User: The target is a DUF2642 domain-containing protein from Priestia.

Target sequence: MFESFLAAELTKHIGTPVEVAMSDGLVEGIITSVTGNLLTILQTVGYGYGTTTTPLTISIPAINFVTFSPVA

Starting antibody Fv, numbered sequentially along each chain: VH: QVQLQQSGAELVKPGASVKLSCTPSGFSITENYIQWVKQRPEQGLEWIGRIFPYAGNTKYDPKFQGKATITADTSSNTAYLQLSSLTSEDTAVYYCASTPLSYEGNYGMDYWGQGTTVTVSS VL: DIEMTQSPSSLGVSVGEKVTMSCKSSQNLLGNIGSRYYLAWYQQKPGQSPKLLIYWASTRHSGVPDRFTGTGSGTDFTLTISSVKAEDLAVYYCQQSYERPLTFGAGTKLELK

This is the structural model for those sequences.
């Protein structure tokens, strides 16, 4: 139930920068797809210009909460 | 050397459509947002919208909904702006610009194309 | 939409002078991820495309000389050129990226006296 609401909400925000909180840490990146119970982000490392990106797949049931950037 | 190369000037009739192109060199469009900005002569800058080419997602200023269509072809590393139903109000310089991906996402537009002049004649 | 108000609309200056120009937004530009103000400054010389000078209100873009300084917070922002050079003659625009649509100020034109 929480997972299905979260998956729908994440799908609305494809292309949006986010912070994804899980029990083992915080992951930062840009949402690229939602398929089933899997969220894919381009994980960003660093600040400003020179940021590197790495695709990361996250189990939606493992997410505690998500913070969305207001724009981008 | 990093550049965004835009297509050449357009002289078009009212009611026609035009499709402008923007091809970066030195980076992949899938590592950026690509944004489009309109500037009329002696006027300021208006944001049209942007595409996130990695996922194909677009966002527009509501004023340009129905006027502008932004697309990208990642295999050719090229973004496009299509303008439909042209009127004299569409006569302007159109810029593409890149914004690097970051979770904070809001740095501004770091590289700009040279601009494409569209002239809508009667 | 967030309205961006720049002043003055034009400035006459001599080479070597210090100049300041103002940009005010109709609402606070403080983002909710990090502690960033989503405010950028651009320089546009005649016949050229805009060039990014400052982002996040105060961070210089790569290659921008240190005579360009962005300051401010909330709704009030300032671009300062500590000692103007002839190559700095341009129109300067501020721009918010806090919410869509992204909006620009009307510009401040810097001219020689």
């Amino acid at each position: 139930m929480f997972e299905s609401f979260l998956a729908a909400e994440l799908t609305k925000h494809i292309g949006t920068p986010v912070e994804v909180a899980m029990s083992d840490g915080l992951v930062e990146g840009i949402i690229t797809s939602v398929t089933g119970n899997l969220l894919t982000i381009l994980q960003t490392v660093g600040y400003g210009y020179g940021t590197t990106t790495t695709p990361l797949t996250i189990s939606i049931p493992a997410i505690n909460f998500v913070t969305f950037s207001p724009v981008a | 050397q990093v550049q965004l190369q835009q297509s050449g000037a357009e002289l078009v009739k009212p009611g026609a459509s035009v499709k402008l192109s923007c091809t970066p060199s030195g980076f992949s469009i899938t590592e950026n947002y690509i944004q489009w900005v309109k500037q009329r002569p002696e006027q300021g800058l208006e944001w049209i919208g942007r595409i996130f080419p990695y996922a194909g997602n677009t966002k527009y200023d509501p004023k340009f909904q129905g006027k502008a269509t932004i697309t990208a072809d990642t295999s050719s590393n090229t973004a496009y702006l299509q303008l439909s139903s042209l009127t004299s109000e569409d006569t302007a310089v159109y810029y593409c610009a890149s914004t690097p991906l970051s979770y904070e996402g809001n740095y501004g537009m770091d590289y700009w194309g040279q601009g494409t002049t569209v002239t809508v004649s009667s | 939409d967030i309205e961006m108000t720049q002043s003055p609309s034009s400035l006459g200056v001599s080479v070597g002078e210090k100049v300041t120009m103002s940009c005010k937004s109709s609402q606070n530009l403080l983002g909710n991820i990090g502690s960033r103000y989503y405010l950028a400054w651009y320089q546009q010389k005649p016949g050229q495309s805009p060039k990014l000078l400052i982002y996040w209100a105060s961070t210089r873009h790569s290659g921008v000389p240190d005579r360009f300084t962005g300051t401010g917070s909330g709704t009030d922002f300032t671009l300062t050129i500590s000692s103007v050079k002839a190559e700095d003659l341009a129109v300067y625009y501020c721009q918010q990226s806090y919410e869509r649509p992204l909006t620009f100020g009307a510009g401040t034109k810097l001219e020689l006296k």

Model: All structures and binding effects here are computed, and confirming them would take experiments.

User: The first step changes VH Asn57 to Asp and VH Thr99 to Ile. Asn57 rests against target Ile14, while Thr99 has no steady target contact. What happens?

Model: The pair is predicted to be beneficial and becomes the working design. Asp57 still rests against Ile14, and Ile99 makes no lasting contact. The contacts do not explain the gain or show which substitution supplies it.

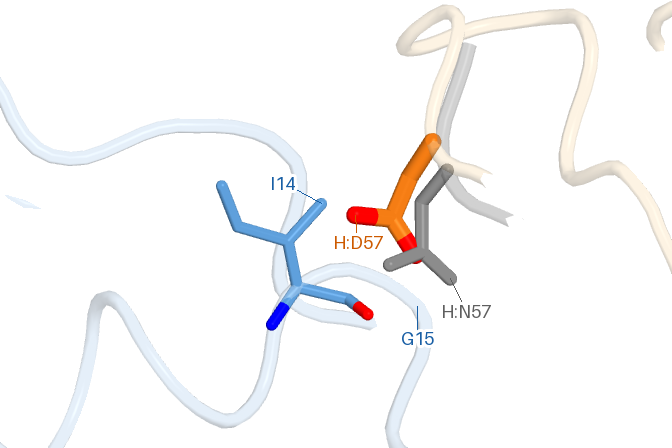
VH Asn57 to Asp near target Ile14 and Gly15, with the old side chain gray, the new one orange and target residues blue. Dashes in these pictures mark polar contacts in a single prediction; the discussion ignores those that don't recur across predictions.

User: Next come VH Tyr103 to Phe and VL Arg100 to Phe. Tyr103 lies against target Glu28 and hydrogen-bonds through its backbone to Thr44, and Arg100 touches target Val71.

Model: This variant is predicted to bind more tightly, so both substitutions are carried forward. VH Phe103 contacts target Val18, Glu19 and Glu28, while VL Phe100 covers Val71 and Ala72. Nonpolar rings may suit these partly hydrophobic surfaces, though their separate effects are unknown.

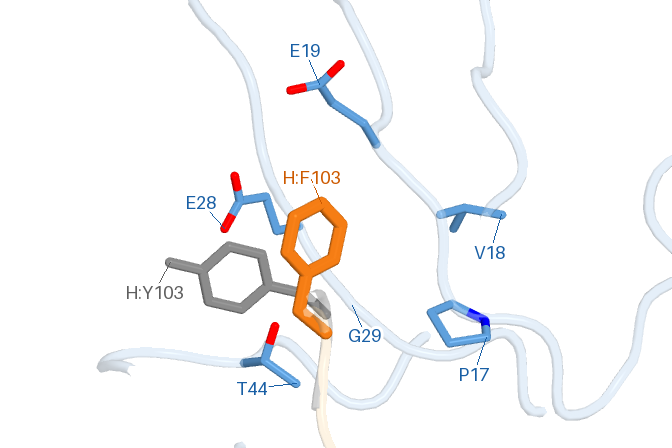
VH Tyr103 to Phe among target Pro17, Val18, Glu19, Glu28, Gly29 and Thr44.

User: What about VH Tyr33 to Gln with VH Arg50 to Thr? Both old residues touch target Ala72, and they hydrogen-bond to the backbones of Gly15 and Ala72, respectively.

Model: The combination is predicted to be strongly deleterious and is dropped. No reliable binding arrangement emerges, so there are no new contacts to describe. The shorter side chains probably cannot reach those backbone groups.

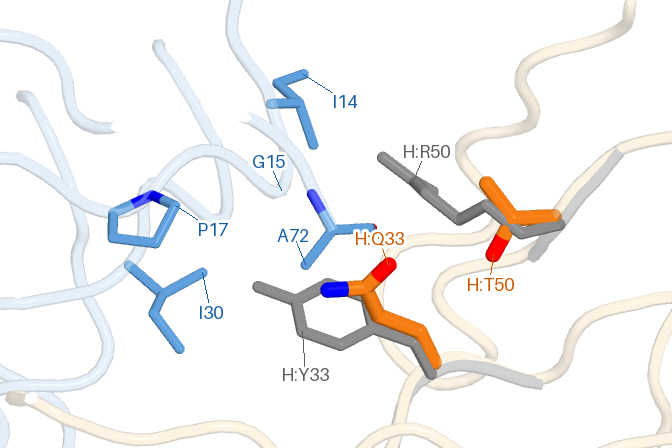
VH Tyr33 to Gln and Arg50 to Thr, laid onto the earlier design's pose near target Ile14, Gly15, Pro17, Ile30 and Ala72.

User: Suppose VH Tyr33 goes to Ser and VH Ala55 to Val. Tyr33 bridges target Gly15 and Ala72, and Ala55 touches Thr32.

Model: That is predicted to bind far worse, and the working design stands. Val55 still meets Thr32, but Ser33 loses the Gly15 hydrogen bond and only grazes Ala72, which also loses VL Phe100. Both variants lacking Tyr33 fare badly, suggesting that its reach and hydroxyl matter, although neither changes it alone.

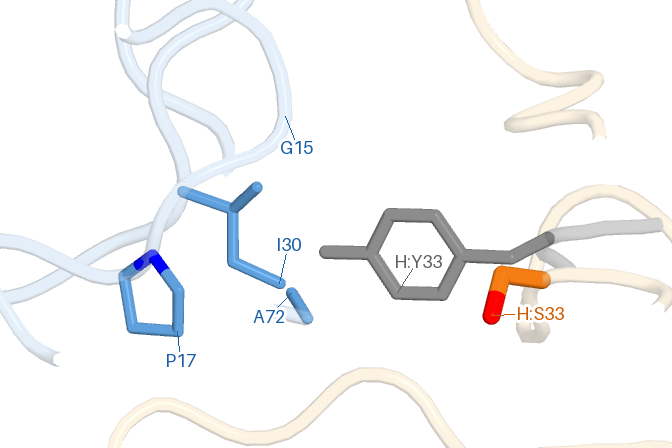
VH Tyr33 to Ser near target Gly15, Pro17, Ile30 and Ala72.

User: How do VL Ile33 to Tyr and VL Ser97 to Pro fare? Ile33 sits against target Glu19, Thr67 and Ser69, and Ser97 just brushes Pro70 and Val71.

Model: They are predicted to be neutral and are not kept. Tyr33 retains Glu19 and Ser69 but loses Thr67, while Pro97 remains marginal. VH Phe27 picks up target Tyr49, and VL Tyr98 gains a backbone hydrogen bond with Val71, so gains and losses may cancel.

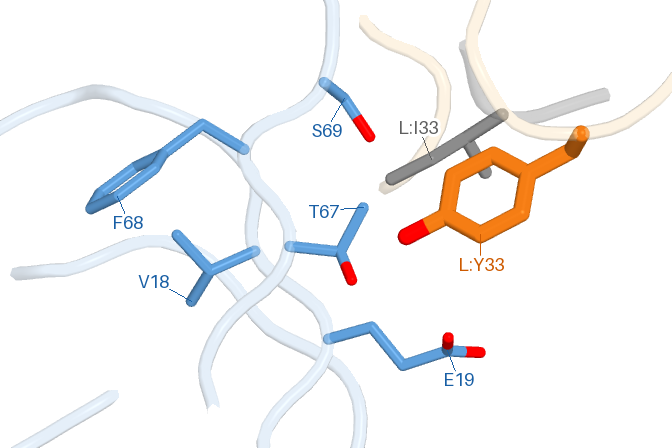
VL Ile33 to Tyr beside target Val18, Glu19, Thr67, Phe68 and Ser69.

User: And VH Asn32 to Gly? The asparagine makes no consistent contact with the target.

Model: This substitution is expected to enhance affinity and joins the working design. Gly32 makes no steady contact either, but VH Phe27 now meets target Tyr49, VH Ser98 hydrogen-bonds to it, and VH Phe52 reaches Ile14. Removing the side chain may let the surrounding loops settle closer.

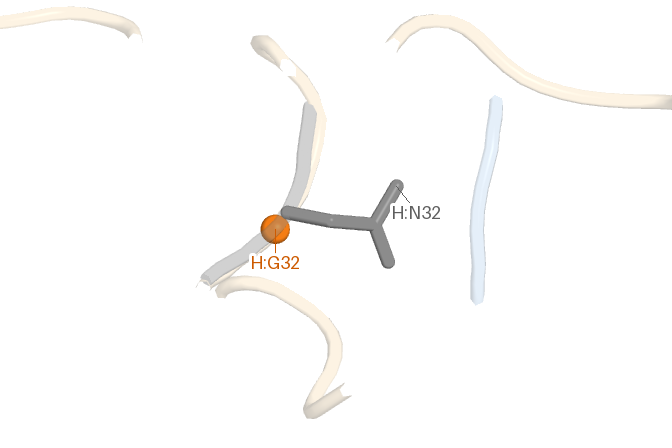
VH Asn32 to Gly, with no target residue close enough to be drawn.

User: VH Asp110 hydrogen-bonds to target Tyr47 and Tyr49 and lies against the latter. What does Asp110 to Met do?

Model: It is predicted to weaken binding, so Asp stays. Met110 only skims Tyr47, VH Ser98 stops packing against Tyr49, and VH Phe103 loses a backbone hydrogen bond to Thr44. A carboxylate readily accepts hydrogen bonds from tyrosines, a role methionine probably cannot fill.

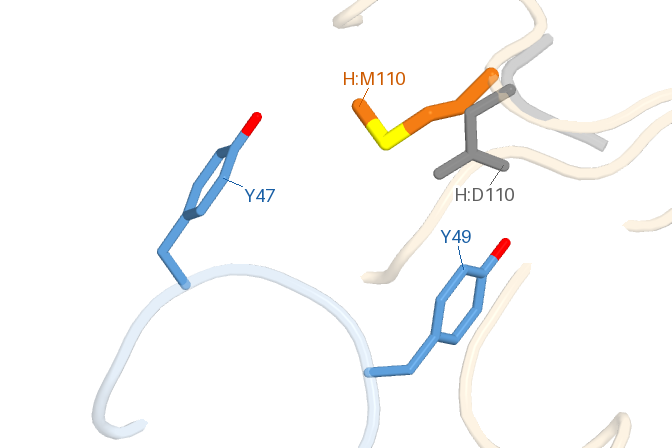
VH Asp110 to Met beside target Tyr47 and Tyr49.

User: Take VH Phe52 to Trp. The phenylalanine nestles against target Ile14, Gly15, Ile30 and Thr32.

Model: The variant is predicted to bind more weakly and is set aside. Trp52 trades Ile14 for Ile31, while VH Arg50 loses a hydrogen bond to the Ile14 backbone and VH Leu101 leaves Ile30. The larger ring seems to disturb its neighbors' fit.

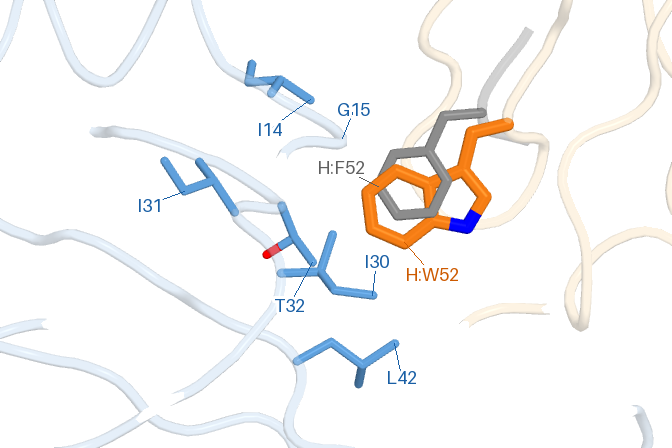
VH Phe52 to Trp among target Ile14, Gly15, Ile30, Ile31, Thr32 and Leu42.

User: What about VL Gly34 to Lys, where the glycine has no steady target contact?

Model: Lysine is predicted to strengthen binding and enters the working design. It has no lasting target contact itself, but VL Ser97 gains a backbone-to-backbone hydrogen bond with target Val71. The effect may be indirect, through loop shape or charge.

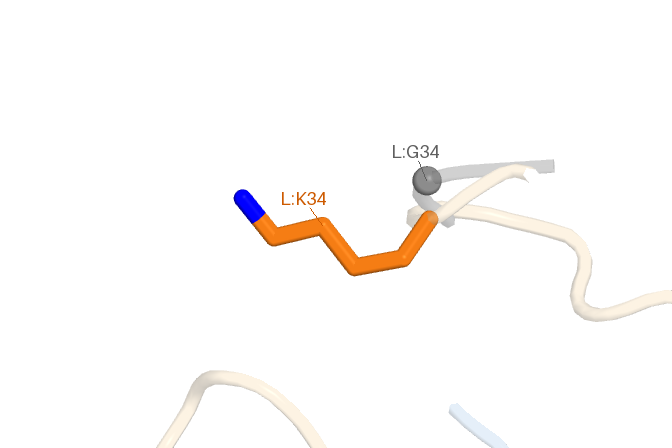
VL Gly34 to Lys, with no target residue near enough to be drawn.

User: VH Pro100 lies along target Tyr47, Gly48 and Tyr49. How does Pro100 to Arg compare?

Model: It is expected to reduce affinity, so proline remains. Arg100 keeps Gly48 and Tyr49 and adds a backbone hydrogen bond to Tyr49, but loses Tyr47. The bond between VL Ser97 and target Val71 also disappears. Proline's compact, rigid ring may shape CDR-H3 to match this target loop.

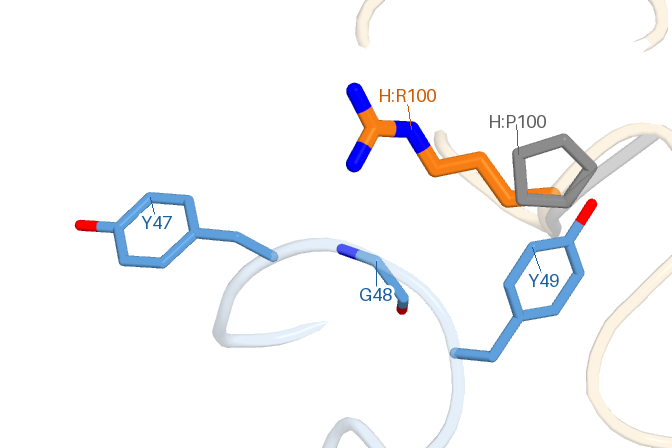
VH Pro100 to Arg against target Tyr47, Gly48 and Tyr49.

User: Now VH Asp57 goes back to Asn, along with VH Tyr107 to Thr. They touch target Ile14 and Tyr47, respectively.

Model: Together they are predicted to be deleterious, and neither is adopted. Both contacts persist, and Thr107 adds a hydrogen bond to Tyr47. However, VH Asn106 and VL Ser97 lose their bonds to target Val71, and VH Arg50 packs less against Ala72. A looser hold on the target's C-terminal end may be the cause, but it cannot be assigned to either substitution.

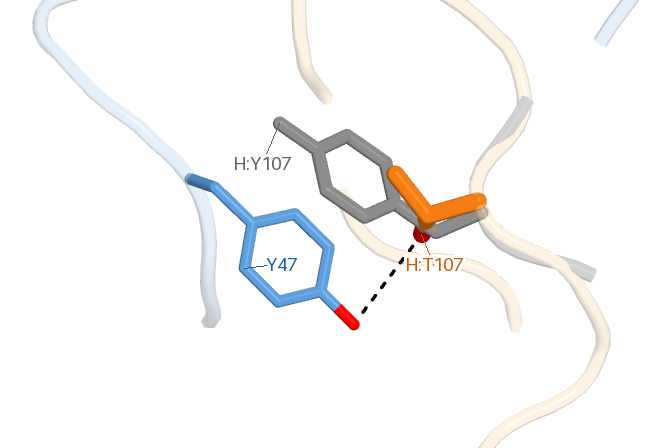
VH Tyr107 to Thr beside target Tyr47.

User: What if VH Tyr107 goes to Ala and VH Phe27 to Trp? The old rings rest on target Tyr47 and Tyr49, respectively.

Model: This is predicted to bind about as well, leaving the working design unchanged. Both new residues keep those partners. VH Glu31, Ser98 and Leu101 gain contacts with target Gly50, Tyr49 and Leu42, respectively, perhaps offsetting the lost VH Arg50 packing on Ala72 and VL Ser97 bond to Val71. A ring at VH 107 appears dispensable, at least alongside Trp27.

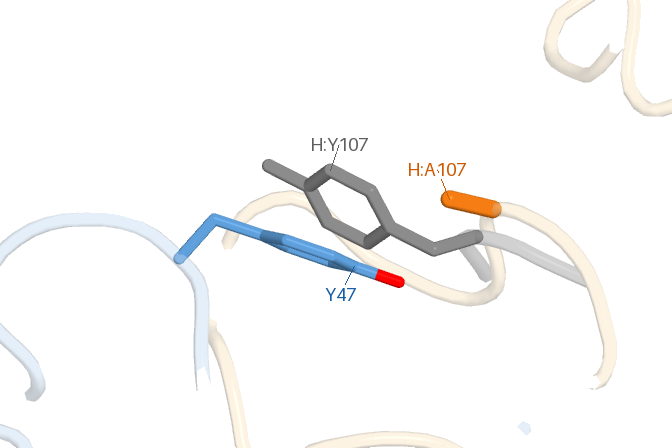
VH Tyr107 to Ala beside target Tyr47.

User: And VH Pro100 to Asp, replacing the ring that spans target Tyr47 to Tyr49?

Model: Aspartate is predicted to bind worse and is not retained. It contacts Gly48 and Tyr49 and hydrogen-bonds to both, and VH Ile99 adds a backbone bond to Tyr49. Yet both Asp100 and VH Tyr107 lose Tyr47. As with arginine, extra hydrogen bonds apparently do not make up for proline's fit.

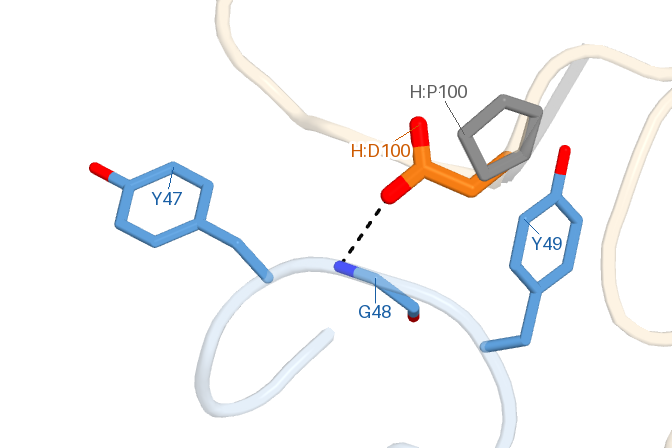
VH Pro100 to Asp against target Tyr47, Gly48 and Tyr49.

User: Consider VH Glu31 to Asp with VH Phe52 to Tyr. Glu31 touches target Tyr49 and hydrogen-bonds to the Gly50 backbone, while Phe52 covers Ile14, Gly15, Ile30 and Thr32.

Model: The pair is predicted to weaken binding and is discarded. Asp31 keeps those contacts and also packs against Gly50, while Tyr52 swaps packing on Thr32 for a hydrogen bond. VH Arg50 loses packing on target Ala72, and VL Ser97 its bond to Val71. Together with the tryptophan result, this hints that VH 52 dislikes extra bulk, though Asp31 may contribute.

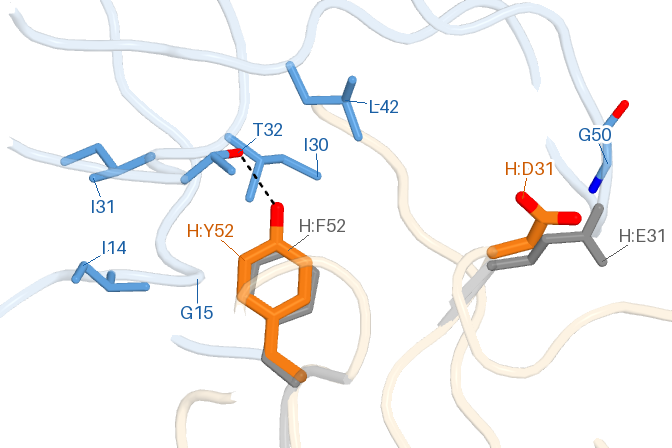
VH Phe52 to Tyr and Glu31 to Asp near target Ile14, Gly15, Ile30, Ile31, Thr32, Leu42 and Gly50.

User: What about VH Pro100 to Leu, at that same contact with target Tyr47, Gly48 and Tyr49?

Model: Leucine is predicted to be strongly deleterious, so proline stays. Leu100 holds no steady target contact, VH Phe27 and Ser98 lose interactions with Tyr49, and VH Glu31 loses its bond to Gly50. With positive, negative and hydrophobic replacements all faring worse, proline's shape and backbone constraint are the likely explanation.

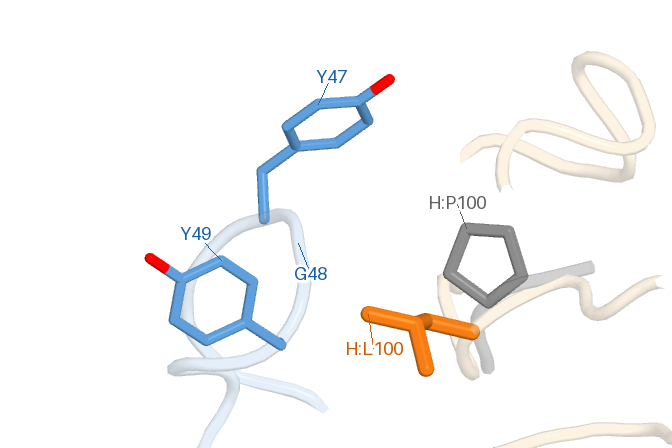
VH Pro100 to Leu near target Tyr47, Gly48 and Tyr49.

User: Which design comes out best, and what does this target want from a binder?

Model: The best carries VH Asn32 to Gly, Asn57 to Asp, Thr99 to Ile and Tyr103 to Phe, plus VL Gly34 to Lys and Arg100 to Phe. It is predicted to bind far better than the starting antibody.

Its sequence is: VH: QVQLQQSGAELVKPGASVKLSCTPSGFSITEGYIQWVKQRPEQGLEWIGRIFPYAGDTKYDPKFQGKATITADTSSNTAYLQLSSLTSEDTAVYYCASIPLSFEGNYGMDYWGQGTTVTVSS VL: DIEMTQSPSSLGVSVGEKVTMSCKSSQNLLGNIKSRYYLAWYQQKPGQSPKLLIYWASTRHSGVPDRFTGTGSGTDFTLTISSVKAEDLAVYYCQQSYEFPLTFGAGTKLELK

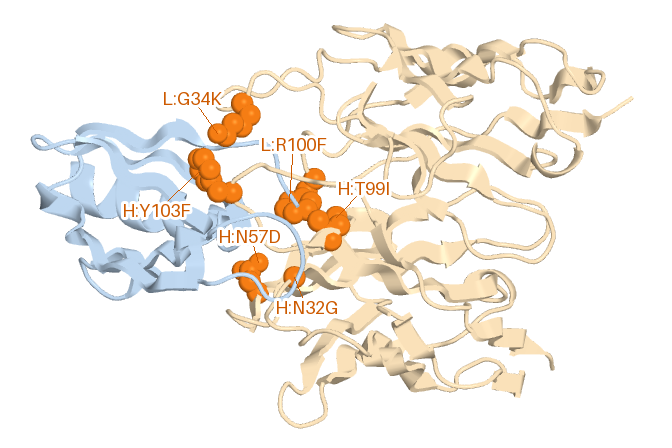
The whole final complex, with the target pale blue, the antibody pale orange and side chains that differ from the start as orange spheres.

Around target Ile14, Gly15 and Ala72, the predictions favor long hydrogen-bond donors, VH Tyr33 and Arg50, with an unenlarged ring, VH Phe52, extending onto Ile30 and Thr32. For the target loop from Tyr47 to Gly50, they favor rigid VH Pro100 and a hydrogen-bond acceptor at VH Asp110, supported by VH Phe27, Glu31 and Ser98.

Nonpolar rings are favored, as a pair, at VH 103 by target Val18 and Glu28 and at VL 100 by Val71 and Ala72. Just outside the direct contacts, VH Gly32 and VL Lys34 each help, while VH Asp57 and Ile99 help together.

The predictions argue against shortening VH Tyr33 and Arg50, enlarging VH Phe52, replacing VH Pro100, making VH Asp110 nonpolar, or adding hydrogen bonds at the cost of existing packing.